# Minibinder mutations against a Bet v I/Major latex protein domain

The target is a Bet v I/Major latex protein domain-containing protein from Ceratopteris richardii.

Target sequence: MAAVQLIQVKGEVAQPAEKVWRCLVKYMDTEVQASMPNHFTSIRNVQGPPLTPGSIVMTTYGQEFPHYKFVKFRWDEINHEEHRFKGTVIDGGLLNKHFSHLSCTFNIQPGPTAESCVMVFGIEYVDKHDHAEHHILTEEVEKFISMFEAHLCNKN

Starting minibinder: MEERKVTEITFNPEELEQLAEAFEEQFGDDFDSRFEANEDFDEDEKKILRIIGFRFYLFLHILFL

Modelled complex:
Amino acid sequence: MAAVQLIQVKGEVAQPAEKVWRCLVKYMDTEVQASMPNHFTSIRNVQGPPLTPGSIVMTTYGQEFPHYKFVKFRWDEINHEEHRFKGTVIDGGLLNKHFSHLSCTFNIQPGPTAESCVMVFGIEYVDKHDHAEHHILTEEVEKFISMFEAHLCNKN
Amino acid sequence: MEERKVTEITFNPEELEQLAEAFEEQFGDDFDSRFEANEDFDEDEKKILRIIGFRFYLFLHILFL
Repeated sequence: MAAVQLIQVKGEVAQPAEKVWRCLVKYMDTEVQASMPNHFTSIRNVQGPPLTPGSIVMTTYGQEFPHYKFVKFRWDEINHEEHRFKGTVIDGGLLNKHFSHLSCTFNIQPGPTAESCVMVFGIEYVDKHDHAEHHILTEEVEKFISMFEAHLCNKN
Repeated sequence: MEERKVTEITFNPEELEQLAEAFEEQFGDDFDSRFEANEDFDEDEKKILRIIGFRFYLFLHILFL
């Protein structure tokens, strides 16, 4: 019942891996994440320096996410040479409400050419026992993708 | 006990750009104006971040609903 589940989302980007990594790190290192104030009222480091293993980032939700007040996310690994990071939700959000474990991974793999790469984003989670048949993350990912694919691909 | 159920979803570059456009259509009023005003990023960097940043941050924050 308490099986470990993994969602992987892969995306090929027509840009070199190092360029994509540097842009992502620069974005995460700045306050650009506060660019959605109706969804997030605050995204801040509450322990440790930014983007450092052991540091904790706290996100406070806005009016668009009324069911959740905050989430605390701990960086577990940030490897600039391997273009990889990992972190774990340690409080708030969907943790303890729907999941007993929730973590994510990200890495950039080489693409078919030097001018491309593959982003790999992973979510690892364990459902709480009373929601074993309800796959909240899978449903939200499928809903999100279906909404955008139907819209963007012109359904043609 | 270590049974893993793996769900894998893959996008090519055109699909990622289409996702970024759909994100702008759905969330763009707040996001685009504040992001576009950020002078730390040039236009090439902003294009890359629209493709990957929308999906990364949206994925983390919406999926943790």

All structures and binding outcomes here are computed, not measured in experiments.

## R to Y at position 34, L to N at position 65

In the starting design, binder R34 rests against target P37. Binder L65 contacts target F65 and Y68, with a backbone hydrogen bond to the latter.

The variant outperforms the start in silico and becomes the incumbent. Y34 lies against target Y27, A34 and S35 and hydrogen-bonds to T30, while N65 only grazes the target. Tyrosine's ring and hydroxyl plausibly suit this partly polar patch, but neither mutation is tested alone.

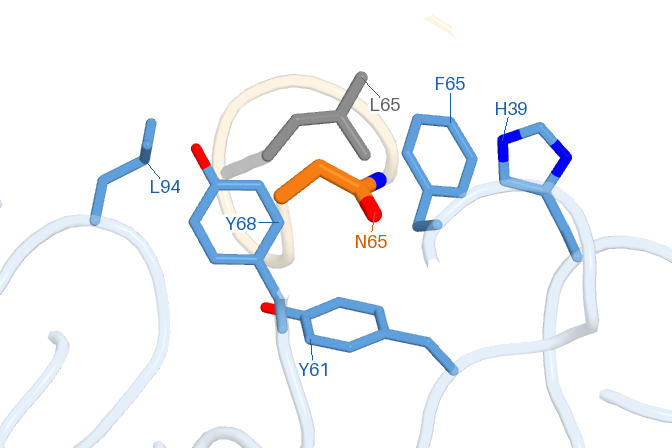
L to N at position 65, with the old side chain in gray, the new one in orange, and target H39, Y61, F65, Y68 and L94 in blue. The close-ups each come from a single predicted structure, whose polar contacts are dashed; some don't hold up in repeat predictions, and the text doesn't count them.

## E to N at position 25, L to K at position 58

Binder E25 touches target H151 and forms a salt bridge with K155. Binder L58 sits against target V9, F121 and F144.

This pair underperforms the incumbent by a wide margin. N25 finds no stable partner, and K58 keeps only target F144. Both the lost salt bridge and a charge among hydrophobic residues could contribute.

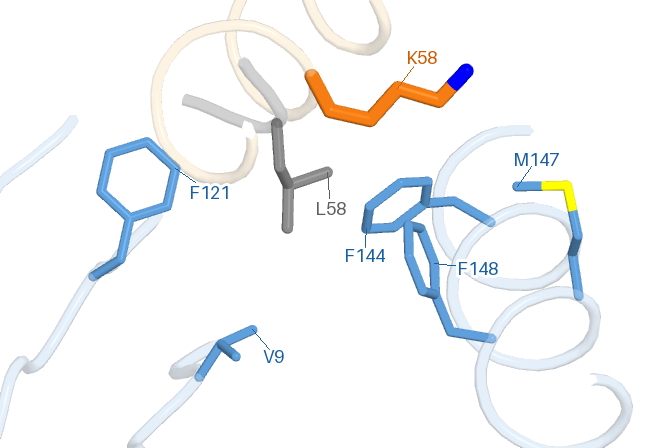
L to K at position 58, with target V9, F121, F144, M147 and F148.

## E to P at position 3, D to Y at position 44

Binder E3 hardly reaches target A3, whereas binder D44 makes a salt bridge with target K19.

The variant ties with the incumbent, which stays. P3 remains peripheral. Y44 contacts target K19 and hydrogen-bonds to Q15, perhaps offsetting the lost charge pair.

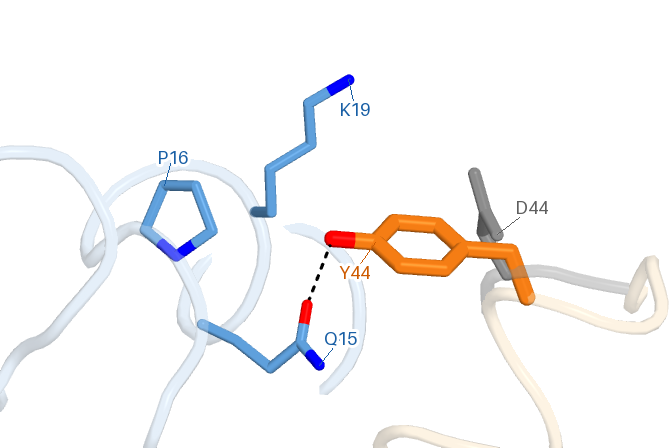
D to Y at position 44, with target Q15, P16 and K19.

## L to V at position 63

Binder L63, late in the second helix, contacts target F73 and C104.

Valine outperforms leucine in silico, and this variant becomes the incumbent. V63 keeps both partners, and binder F59 now also reaches target F73. The shorter side chain may let the helix settle more comfortably against the target's sheet.

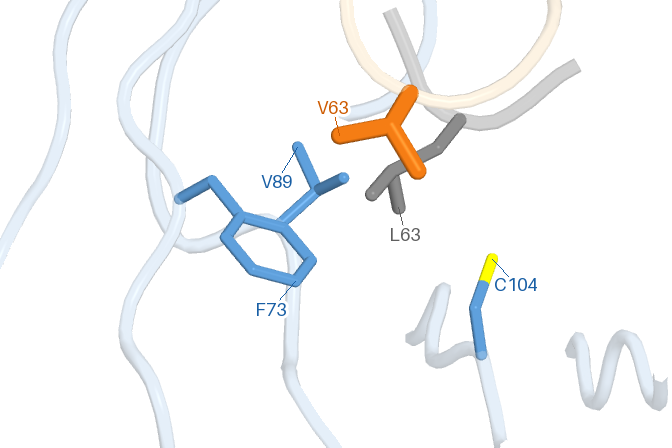
L to V at position 63, with target F73, V89 and C104.

## F to Y at position 41

Binder F41, in the loop between the helices, lies against target K26, Y27 and T30.

With the added hydroxyl, the design underperforms. Y41 retains only target K26, and binder Y34 trades its Y27 contact and T30 hydrogen bond for target E31. The hydroxyl appears to disturb a cluster shared by these binder rings.

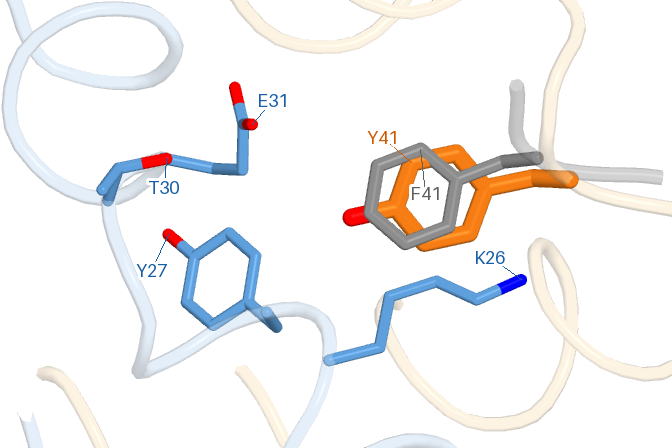
F to Y at position 41, with target K26, Y27, T30 and E31.

## R to Y at position 4, A to M at position 22

Binder R4 brushes target V4, and binder A22 fits against target F148 and H151.

The incumbent outperforms this variant. Y4 settles on target V4, and M22 adds target F144 and M147, while some contacts on the binder's second helix disappear. Methionine may crowd the interface, though the two effects cannot be separated.

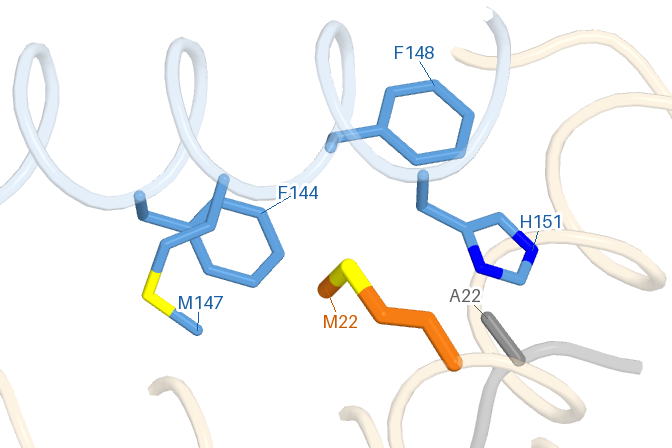
A to M at position 22, with target F144, M147, F148 and H151.

## E to V at position 3, F to N at position 31

Binder E3 skims target A3 and V4, while binder F31 rests on target S35 and M36.

The result underperforms severely, and the complex cannot be modelled reliably. Since position 3 has so little contact, replacing the hydrophobic ring at 31 with a small amide is the likelier cause.

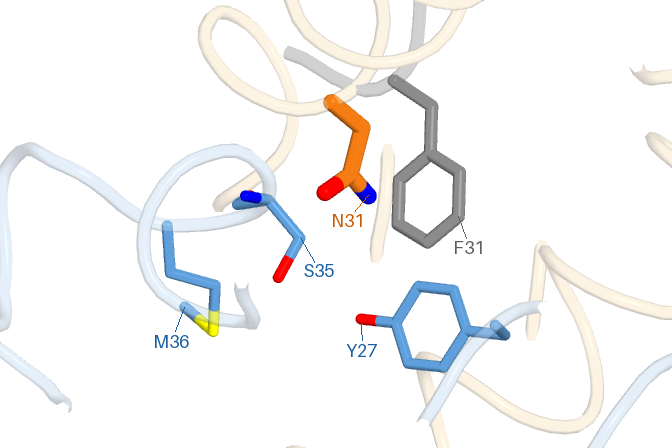
F to N at position 31, with target Y27, S35 and M36.

## K to P at position 5, F to N at position 23

Binder K5 shares a backbone hydrogen bond with target L6. Binder F23 contacts target M36 and F148.

Together, the mutations underperform badly in silico. P5 touches target Q5 without that backbone bond, and N23 scarcely reaches target F148. Losing a ring that spans hydrophobic target residues is a plausible cost, although it is not isolated here.

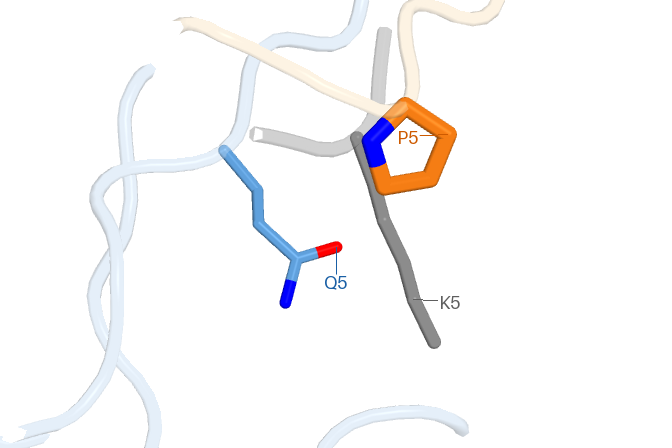
K to P at position 5, with target Q5.

## E to D at position 21

Binder E21 makes only fleeting contact with target K155.

Aspartate underperforms glutamate. D21 has no lasting target contact, a small change that hardly explains the outcome. Aspartate's weaker preference for helices may matter.

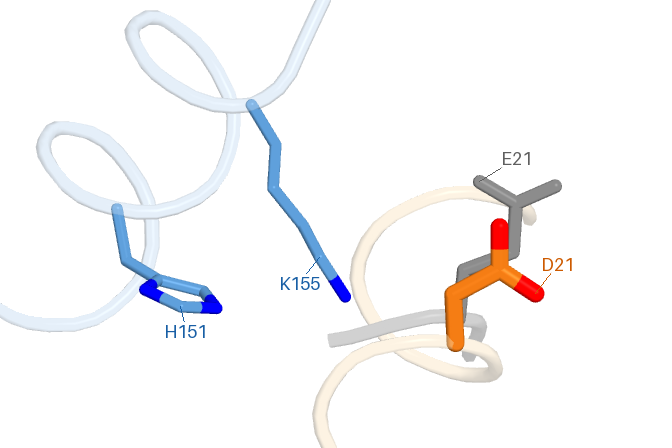
E to D at position 21, with target H151 and K155.

## L to E at position 19, R to H at position 55

Binder L19 lies on target F148 and L152. Binder R55 touches target M119 and hydrogen-bonds to the backbone of G11 and E12.

The variant heavily underperforms the incumbent. E19 keeps the same hydrophobic neighbours but now carries a charge. H55 contacts target F106, M119 and F121 and lacks arginine's backbone bonds. Either mismatch could be responsible.

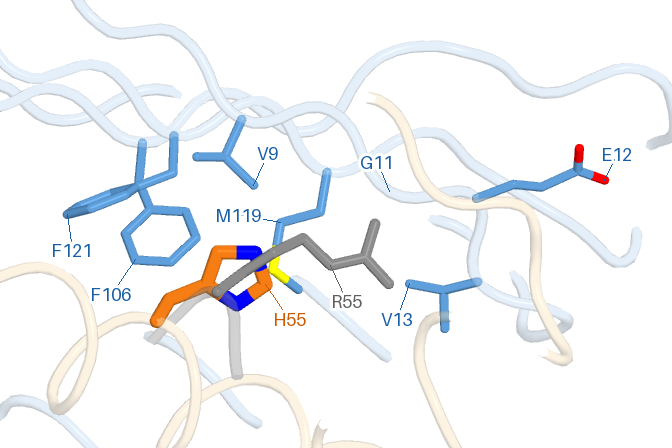
R to H at position 55, with target V9, G11, E12, V13, F106, M119 and F121.

## K to P at position 5, F to L at position 11

Binder K5 pairs with the backbone of target L6. Binder F11 touches target V9 and pairs with the backbone of K10.

This combination outperforms the incumbent in silico and replaces it. Those contacts all survive, and P5 adds target Q5. Binder T7, I9 and L19 gain target T138, E142 and I145, respectively. Proline may stiffen the approach to the strand, and leucine may allow a closer fit, but the credit cannot be divided. Proline's tolerance here points to N23 as the earlier liability.

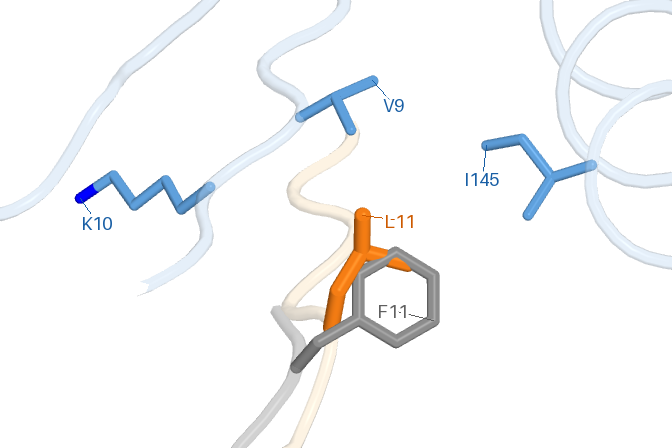
F to L at position 11, with target V9, K10 and I145.

## R to F at position 55

Binder R55 still hydrogen-bonds to the backbone of target G11 and E12 and touches M119.

Phenylalanine underperforms by a large margin. F55 contacts target V9, M119 and F121, and the binder shifts position. As with histidine, the backbone bonds vanish, suggesting an anchor that extra packing cannot replace.

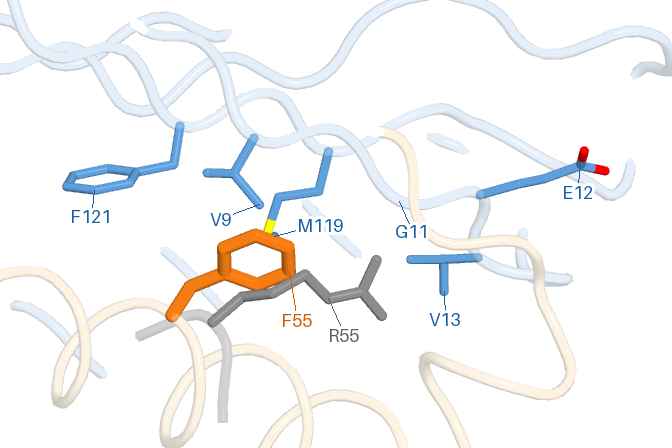
R to F at position 55, with target V9, G11, E12, V13, M119 and F121.

## I to V at position 9, I to L at position 62

Binder I9 pairs with the backbone of target Q8 and K10 and touches V9 and E142. Binder I62 contacts target I123.

These conservative mutations underperform. Binder V9 keeps the strand pairing but swaps target E142 for V141, and L62 adds target F121 and V141. Binder T7 and L19 lose their hold on target T138 and I145, so the recently gained fit may be loosening.

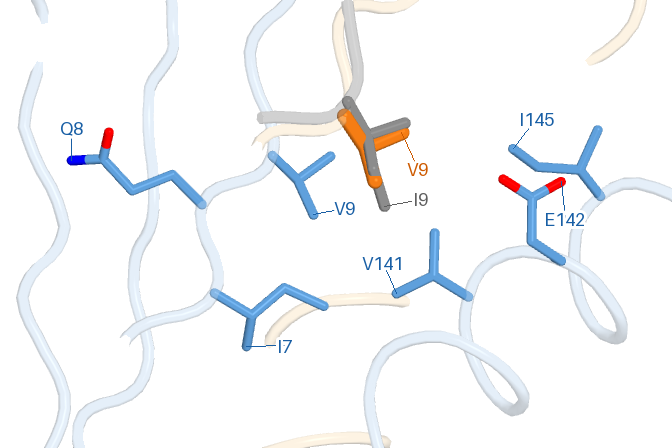
I to V at position 9, with target I7, Q8, V9, V141, E142 and I145.

## H to R at position 61

Binder H61 sits against target F144.

In silico, arginine underperforms sharply. R61 still touches F144, but binder I9, L19 and A22 lose contacts along the same target helix. A long, charged side chain may fit poorly here, though its own contacts do not explain so large a drop.

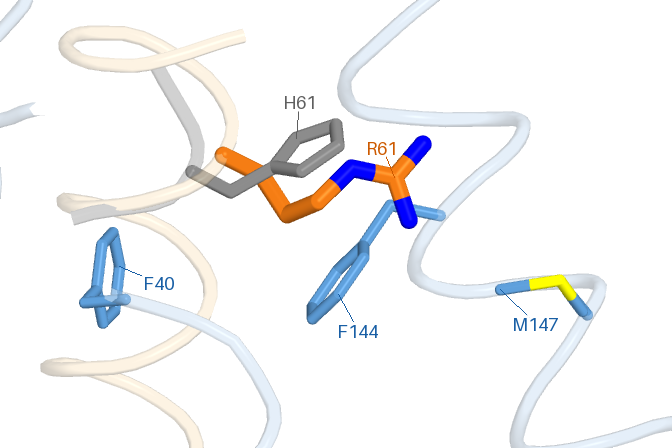
H to R at position 61, with target F40, F144 and M147.

## T to K at position 7, R to F at position 55

Binder T7 pairs with the backbone of target L6 and Q8 and touches T138. Binder R55 holds the backbone of target G11 and E12.

The incumbent far outperforms this variant. K7 gains a salt bridge with target E142, but F55 again lacks the backbone bonds and the binder moves. F55 alone produces a large drop, and lysine does not rescue it.

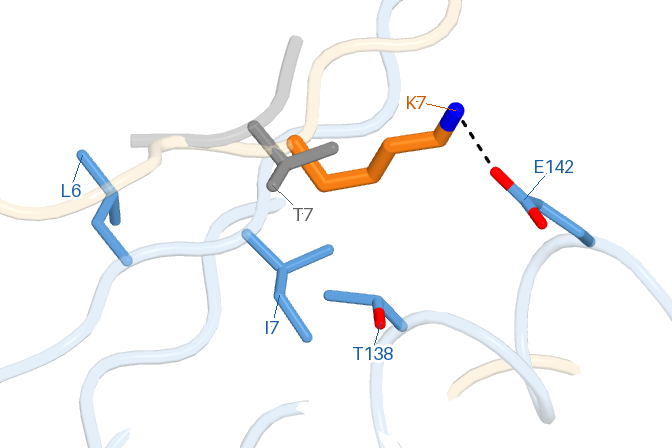
T to K at position 7, with target L6, I7, T138 and E142.

## I to V at position 9, H to R at position 61

Binder I9 contacts target V9 and E142 alongside its strand pairing, and binder H61 touches target F144.

This pairing underperforms greatly. Binder V9 loses target E142, while R61 leaves F144 for a salt bridge with target E140. Given arginine's result alone, it probably accounts for much of the loss despite that new bridge.

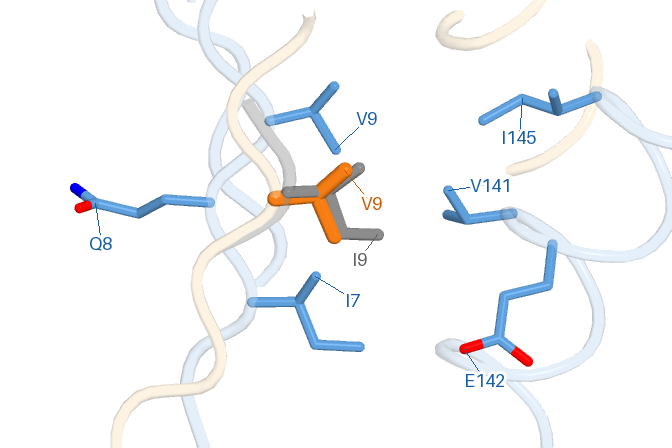
I to V at position 9, with target I7, Q8, V9, V141, E142 and I145.

## A to Y at position 22, F to N at position 31

Binder A22 meets target F148 and H151, and binder F31 contacts target Y27, S35 and M36.

The variant underperforms drastically, with no dependable bound arrangement. Both variants carrying N31 end this way, which implicates the missing ring, although a bulky Y22 could add crowding.

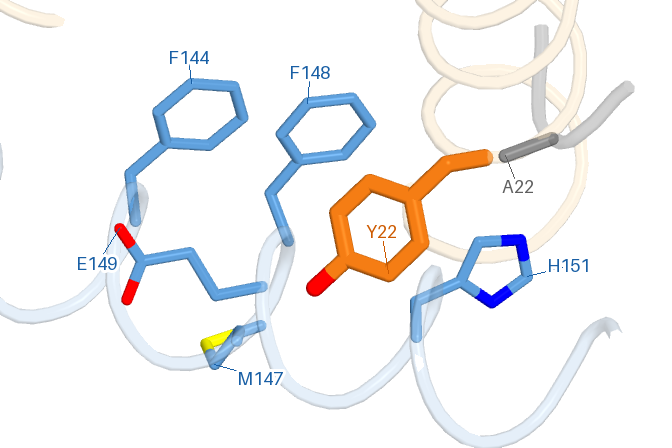
A to Y at position 22, with target F144, M147, F148, E149 and H151.

## The final design

The best design carries K to P at position 5, F to L at position 11, R to Y at position 34, L to V at position 63 and L to N at position 65. It far outperforms the start in silico, with a confidently predicted interface.

Final sequence: MEERPVTEITLNPEELEQLAEAFEEQFGDDFDSYFEANEDFDEDEKKILRIIGFRFYLFLHIVFN

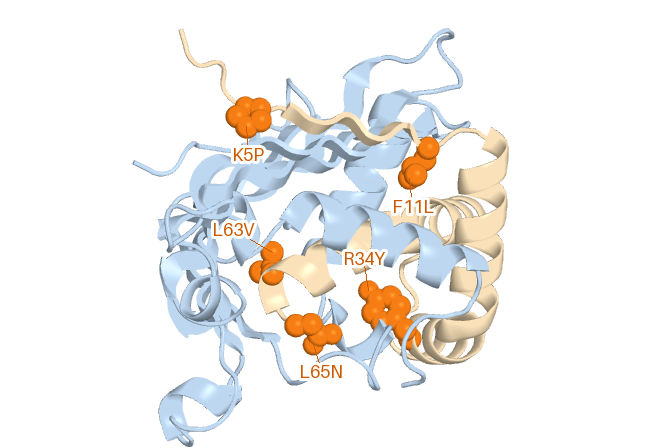
The final complex, with the target in pale blue, the binder in pale orange and side chains that differ from the start as orange spheres.

## What this target wants

The predictions favor a binder strand that pairs with target L6, Q8 and K10, using P5, T7, I9 and L11. They also favor arginine at binder position 55, where it can hydrogen-bond to the backbone of target G11 and E12.

Aromatic binder residues carry much of the modelled interface: F23 against target M36 and F148, and F31, Y34 and F41 around target Y27. On the second helix, hydrophobic F56, L58, F59 and F64 meet a largely nonpolar surface. Compact valine is preferred over leucine at binder position 63, and histidine over arginine at 61. At the edges, binder D44 and E45 complement target K19 and K26, though position 44 appears to tolerate tyrosine.

The predictions disfavor rings at binder position 55, arginine at 61, tyrosine at 41 and aspartate at 21. Paired mutations suggest, less firmly, avoiding asparagine at 23 or 31, charges at 19 or 58, and bulk at 22. Extra contacts or a new salt bridge do not by themselves improve predicted binding.